Interviewer: The target is bacterial PTS galactitol transporter subunit IIA: MSSETVQSGAPQSGTPVLRRKVTVVNTRGLHARAAAKLVTLAERYSACMNIVHDGQSVPACSIMGLMMLGAGKGSTITVEAEGWDAREALDGVAGLIEAGFHED

The starting design is a nanobody: EVQLVESGGGLVQPGRSLTLSCAASGSTSDDYVDGWYRQAPGKQRELVAAIDDDISAYADSVKGRFTISRDNAKNSIYLQMNSLRPEDTALYYCARMGWGDSGILYWGQGTQVTVSS

Predicted structure:
């Protein structure tokens, strides 16, 4: 009988984290307005999401963290998602990035 | 190269206010984000506020008390700190992150803020 409230140390395999590398294509990169769009979209999903650049990982819900990632045009970033709707969340957020945050 | 010089720190009693200033100089042809970090003794440096064109953002610990602003004509960044608490005691650094090709983070030397009775 497994403990209902314990997530650490569970004998079952861990929840998979989906990852997708995307290239930033808009002129201004992941600046504050782009970060705000990313946060607004990510908040529509239940999945826990992170954005990774140059070994730095920030929550997709942190505008301040995203602003300071330094992910300019041409940067490769990794979108991570975990949760029951992780595929949908990953596809949505990666799509926003690939669309250049609908700028330019 | 960008240089950043902070000022406005000092010793104040709890509940009082201070305004920190950061004078930036050098070329700024790229877009950039500016921020204030702080480092208390024995703790890691933490980002407390950030600002670019129209958006400012804050750490939860300072929301409602601190306000970041900047004056692009004077190339200056400000941190208004109200309702100061002893736990706000730290060395405060201004920082600028360029967005163009370099992505370089520039730092000032810091200004000390001490909140004590």
């Amino acid at each position: 009988m497994s403990s209902e409230t314990v997530q650490s140390g569970a004998p079952q395999s861990g929840t998979p984290v989906l990852r997708r590398k995307v290239t930033v294509v808009n002129t201004r990169g992941l600046h504050a307005r782009a970060a705000a769009k990313l946060v607004t979209l990510a908040e529509r999903y239940s999945a826990c999401m992170n954005i990774v650049h140059d070994g730095q990982s920030v929550p997709a819900c942190s505008i301040m963290g995203l602003m300071m990632l330094g992910a300019g045009k041409g940067s490769t970033i990794t979108v991570e998602a975990e949760g029951w709707d992780a595929r949908e969340a990953l596809d949505g957020v990666a799509g926003l990035i690939e669309a250049g945050f609908h700028e330019d | 190269e960008v240089q950043l010089v902070e000022s406005g720190g000092g010793l104040v009693q709890p509940g009082r206010s201070l305004t920190l200033s950061c004078a930036a100089s050098g070329s700024t042809s790229d877009d950039y984000v500016d921020g204030w970090y702080r480092q208390a003794p024995g703790k890691q440096r933490e980002l407390v506020a950030a600002i670019d064109d129209d958006i400012s953002a804050y750490a939860d610990s300072v929301k409602g008390r601190f306000t970041i602003s900047r004056d692009n004509a004077k190339n200056s960044i400000y941190l208004q700190m109200n309702s100061l608490r002893p736990e706000d005691t730290a060395l405060y650094y201004c920082a600028r992150m360029g967005w163009g090709d370099s992505g370089i983070l520039y730092w000032g030397q810091g200004t000390q803020v001490t909140v004590s009775s």

How does it sit?

Designer: Every structure and outcome here is predicted rather than measured. Numbering is sequential along each chain. Binder V33, Y37, L47, A57 and M97 cover a helical patch of target methionines, M64, M67 and M68. CDR2 also meets target A32, CDR3 lies against neighbouring loops, and binder D31 forms a salt bridge with target R28.

Interviewer: In CDR2, A57 rests on target M64. Could A57→V give the binder a tighter hold?

Designer: No, a looser hold is predicted. The mutant has no reliable pose, so crowding by the branched valine is only a guess.

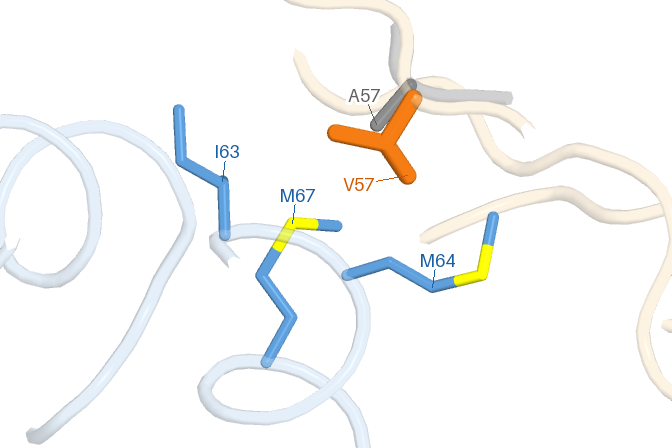
A57→V beside target I63, M64 and M67, with the old side chain gray, the new one orange and target residues blue. Throughout, dashed lines are the polar contacts of just the one model drawn; the text goes by what most predictions agree on, which may be fewer bonds.

Interviewer: CDR2's I51 grazes target M67. Tell me whether I51→F affects binding.

Designer: It doesn't appear to in the prediction. Phenylalanine also just brushes M67. Binder D52 and D53 gain salt bridges, while D52 leaves target M67, for no net benefit. We keep isoleucine.

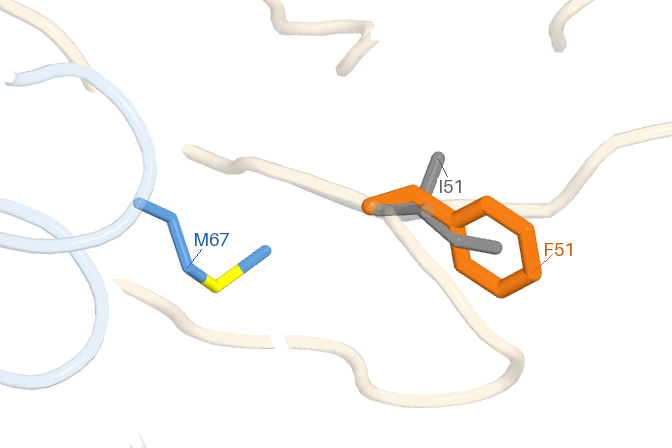
I51→F beside target M67.

Interviewer: CDR2's D52 touches target A32 and M67 and hydrogen-bonds to A32's backbone. Does the D52→Q mutant lose affinity?

Designer: No, predicted affinity rises greatly, and this becomes the working design. Glutamine keeps the hydrogen bond and trades target M67 for H31, while binder I55 gains target R33. The longer, neutral side chain may fit this spot better.

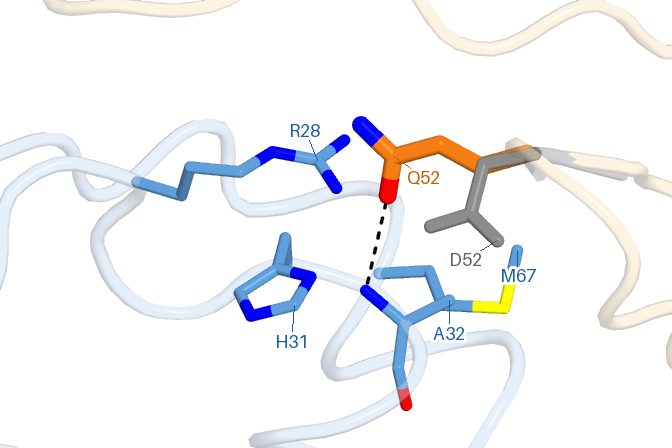
D52→Q with target R28, H31, A32 and M67.

Interviewer: Q52 now meets target H31 and A32. Tell me plainly whether Q52→M helps or harms.

Designer: It harms predicted binding. Methionine keeps H31 but loses A32, probably because it lacks the amide that bonds to that backbone.

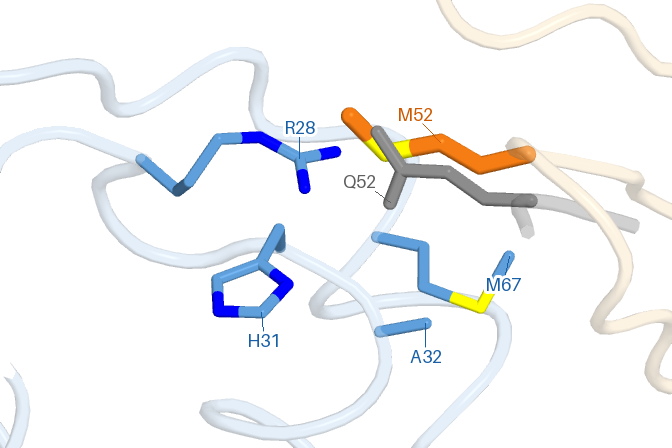
Q52→M with target R28, H31, A32 and M67.

Interviewer: CDR2's A50 lies against target M64. Choose one label for A50→F: beneficial, detrimental or neutral.

Designer: Strongly detrimental, as modelled. The ring meets target M68 instead, and binder Q52, M97 and W99 each lose a contact, suggesting its bulk disturbs the surrounding fit.

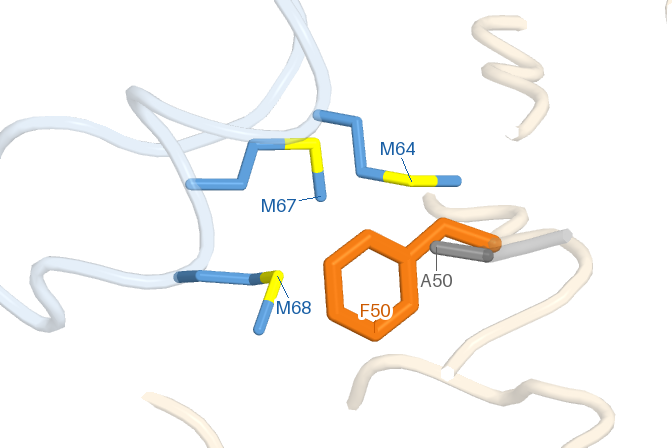
A50→F with target M64, M67 and M68.

Interviewer: In CDR3, M97 contacts target M68. Could M97→I tighten the hold?

Designer: No, the predicted hold stays similar. Isoleucine reaches M68 too, so either hydrophobic side chain seems adequate. Methionine stays.

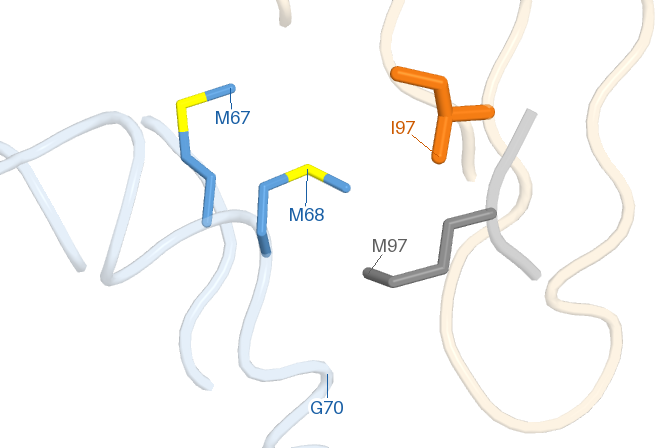
M97→I with target M67, M68 and G70.

Interviewer: CDR3's W99 touches target L30, H31, M67 and G70 and hydrogen-bonds to R28's backbone. Does W99→F affect binding?

Designer: It seems to: predicted binding improves, and F99 joins the working design. It gives up the hydrogen bond and target M67 but adds A71 and G72, while binder M97 gains target L69 and G70. The smaller ring probably settles more snugly against this loop.

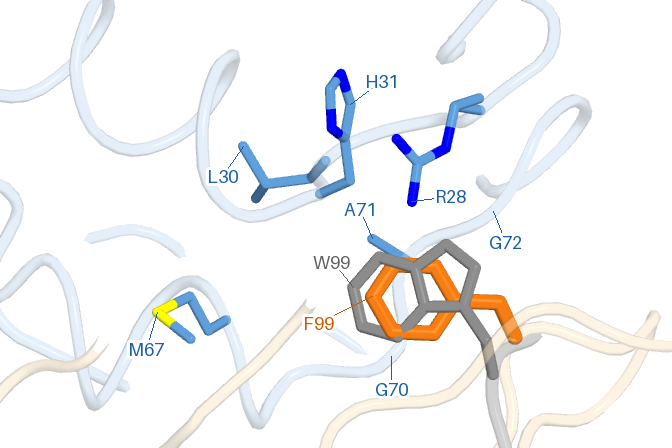
W99→F with target R28, L30, H31, M67 and G70 to G72.

Interviewer: Back to binder Q52, against target H31 and A32. Does the Q52→K mutant lose affinity?

Designer: Yes, a large loss is predicted. The pose shifts, with lysine lying on target M64 and M67. Its positive charge may be unwelcome near target R28 and R33.

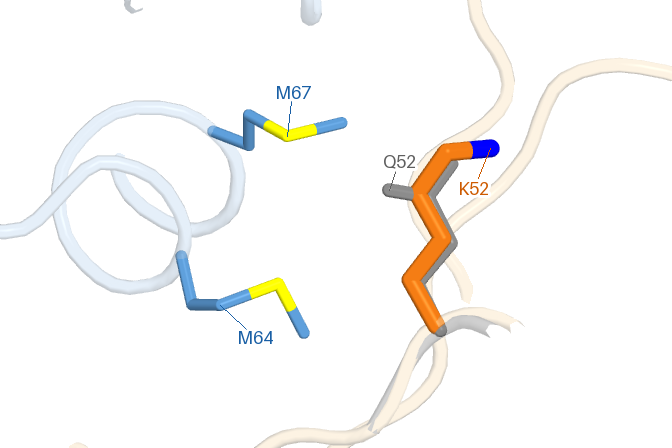
Q52→K with target M64 and M67, the old binder laid onto the new pose.

Interviewer: Binder A57 still sits on target M64. Does A57→L help or harm?

Designer: It harms modelled binding badly, although leucine reaches target I63, M64 and M67. Taken with valine, that suggests room for only a small side chain, however many contacts a larger one makes.

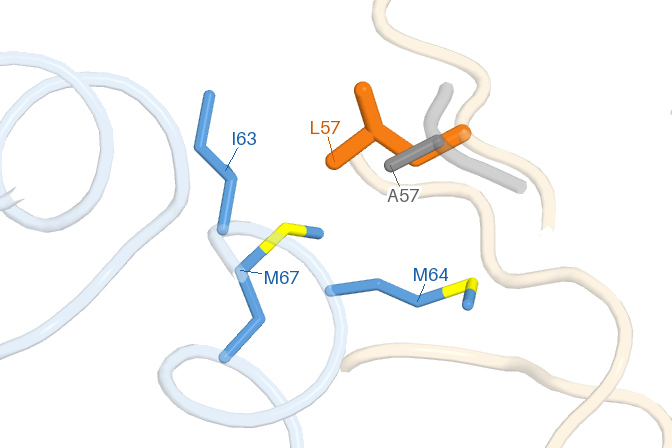
A57→L with target I63, M64 and M67.

Interviewer: CDR2's A59 only skims target M64. Which label fits A59→H?

Designer: Neutral, by prediction, so alanine stays. Histidine makes the same glancing contact, presumably because this position lies at the interface's edge.

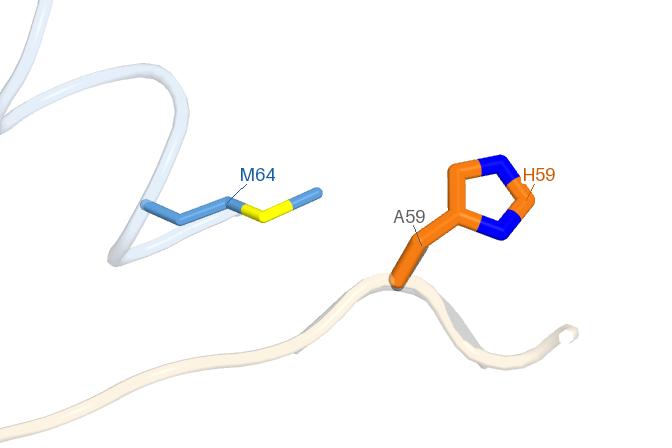
A59→H beside target M64.

Interviewer: Could Q52→D, replacing the glutamine on target H31 and A32, tighten the hold now that binder F99 is present?

Designer: No, the computed hold is much looser. Aspartate bonds to A32's backbone but swaps target H31 for M67. Of the residues tried here, only glutamine combines that bond with H31 contact, which may explain its advantage.

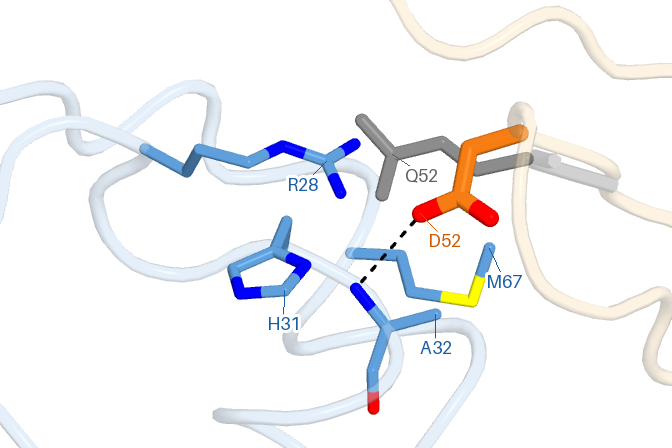
Q52→D with target R28, H31, A32 and M67.

Interviewer: CDR3's L105 lightly brushes target M68. Tell me whether L105→F affects binding.

Designer: It seems to: predicted binding weakens. Phenylalanine makes fuller contact with M68, but binder M97 loses target L69, so the ring may unsettle neighbouring packing.

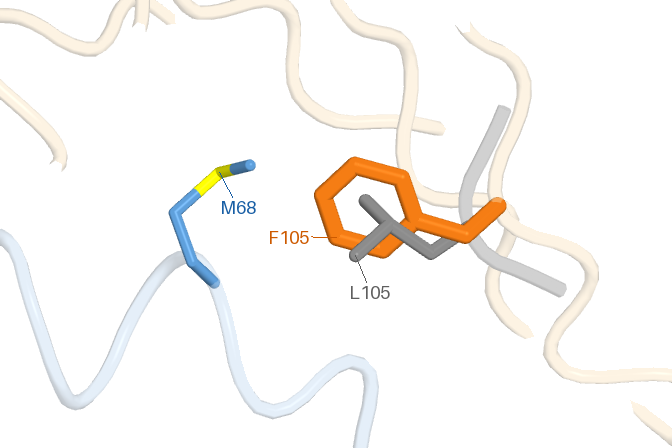
L105→F beside target M68.

Interviewer: Returning to binder A57 on target M64, does the A57→W mutant lose affinity?

Designer: Yes, predicted affinity falls sharply. There is no trustworthy pose to read contacts from, but the result fits the idea of limited space against the helix.

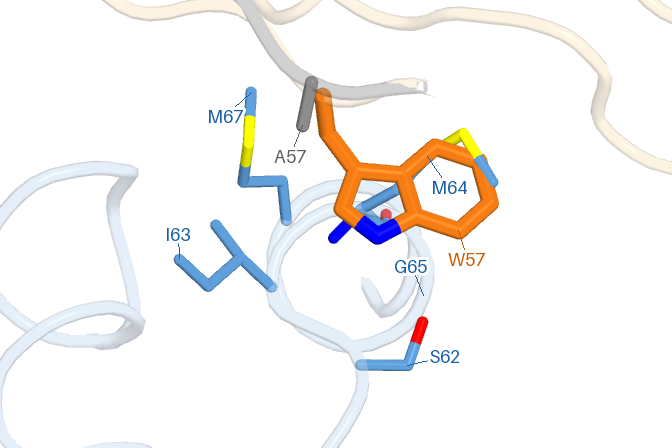
A57→W laid onto the earlier design's pose, with target S62 to G65 and M67.

Interviewer: Binder L105 has just that slight contact with target M68. Does L105→I help or harm?

Designer: It harms predicted binding greatly. Isoleucine makes no lasting target contact, and binder M97 loses target L69 and G70. Branching closer to the backbone may alter how CDR3 sits.

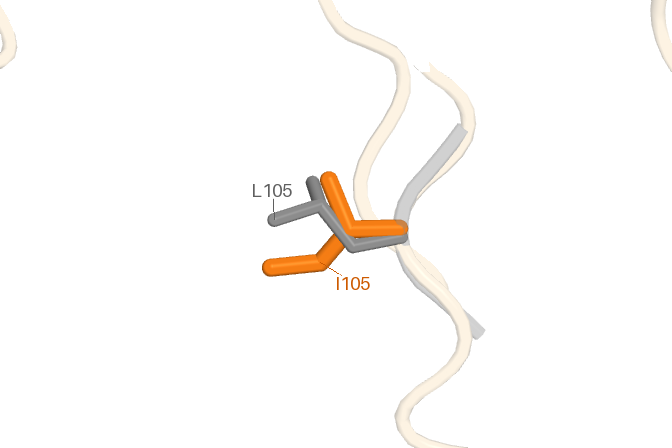
L105→I, with the old binder laid onto the new pose.

Interviewer: CDR3's D101 has no consistent target contact. Is D101→P beneficial, detrimental or neutral?

Designer: Beneficial, as predicted, and it enters the working design. P101's backbone hydrogen-bonds to target H53, binder G100 pairs with the backbones of target G70 and G72, and binder G103's backbone bonds to target D54. Proline restricts backbone rotation, so it may hold the loop in a shape that presents these groups.

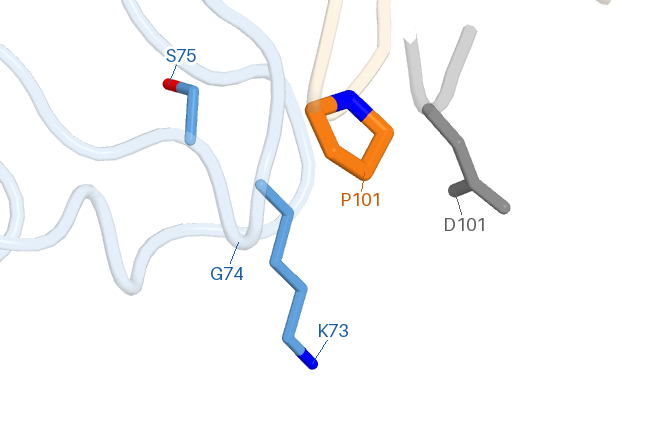
D101→P with target K73, G74 and S75.

Interviewer: Binder L105 still grazes target M68. Could L105→G give a tighter hold?

Designer: No, a looser one is expected. Glycine has no stable target contact, binder Q52 loses its packing against target A32, and binder G100 loses its bond to target G72. All three replacements suggest that leucine's shape supports CDR3.

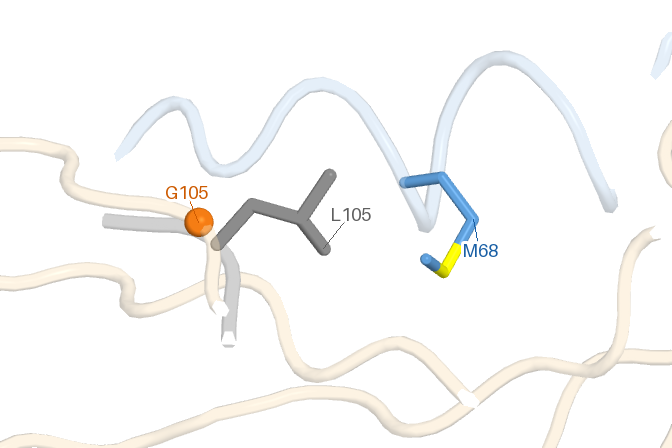
L105→G beside target M68.

Interviewer: CDR3's G98 scarcely meets target G70. Does G98→A affect binding?

Designer: It doesn't appear to, as modelled. Alanine's contact is equally marginal, so the methyl seems tolerated but adds little. Glycine stays.

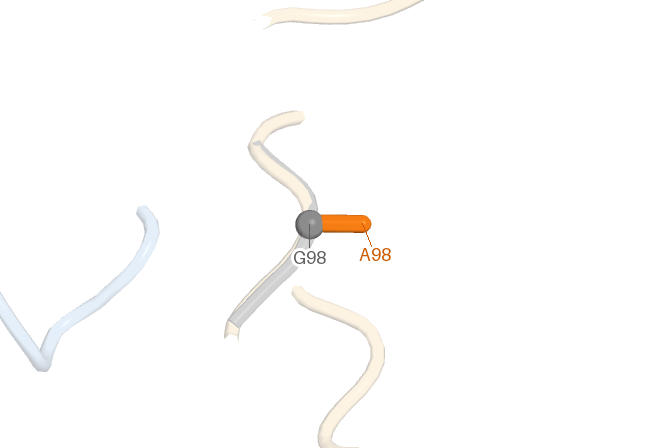
G98→A, with no target residue close enough to draw.

Interviewer: CDR2's D53 forms salt bridges with target R28 and R33. Does the D53→P mutant lose affinity?

Designer: Yes, predicted affinity drops. Both bridges disappear, although binder P101 gains target G74. Losing the charge is the likely cause, and proline may also strain CDR2.

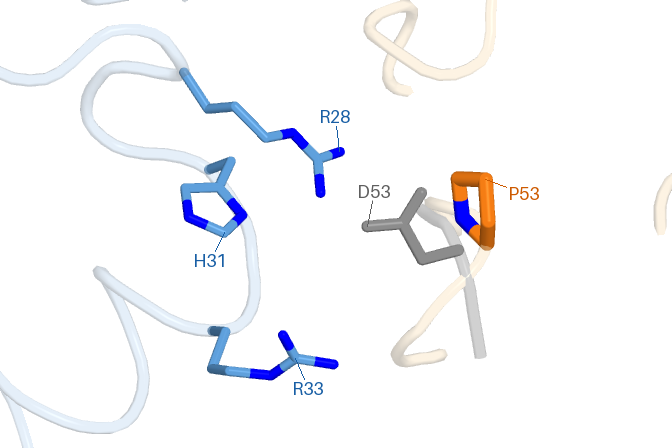
D53→P with target R28, H31 and R33.

Interviewer: Which design comes out best overall?

Designer: The one carrying D52→Q, W99→F and D101→P, which has a confidently modelled interface and is predicted to bind far better than the start: EVQLVESGGGLVQPGRSLTLSCAASGSTSDDYVDGWYRQAPGKQRELVAAIQDDISAYADSVKGRFTISRDNAKNSIYLQMNSLRPEDTALYYCARMGFGPSGILYWGQGTQVTVSS

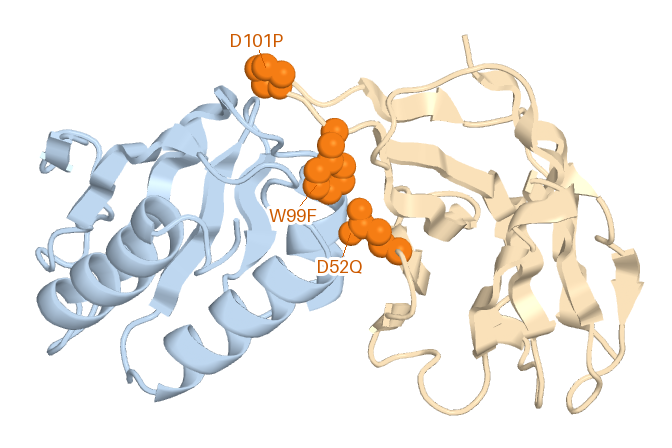
The final complex, with the target pale blue, the binder pale orange and side chains that differ from the start as orange spheres.

Interviewer: What does this target want from a binder?

Designer: The predictions favor hydrophobic cover for target M64, M67 and M68, supplied by binder V33, Y37, L47 and M97, with small alanines at 50 and 57. They favor glutamine at 52 against target H31 and A32, and an acidic side chain at 53 facing target R28 and R33, arginines that binder D31 and D54 also engage. In CDR3, they favor phenylalanine at 99, leucine at 105 and proline at 101, with the loop's backbone hydrogen-bonding to the target. They argue against bulk at 50 or 57, either charge at 52, proline at 53, and replacing L105, however little of the target it touches.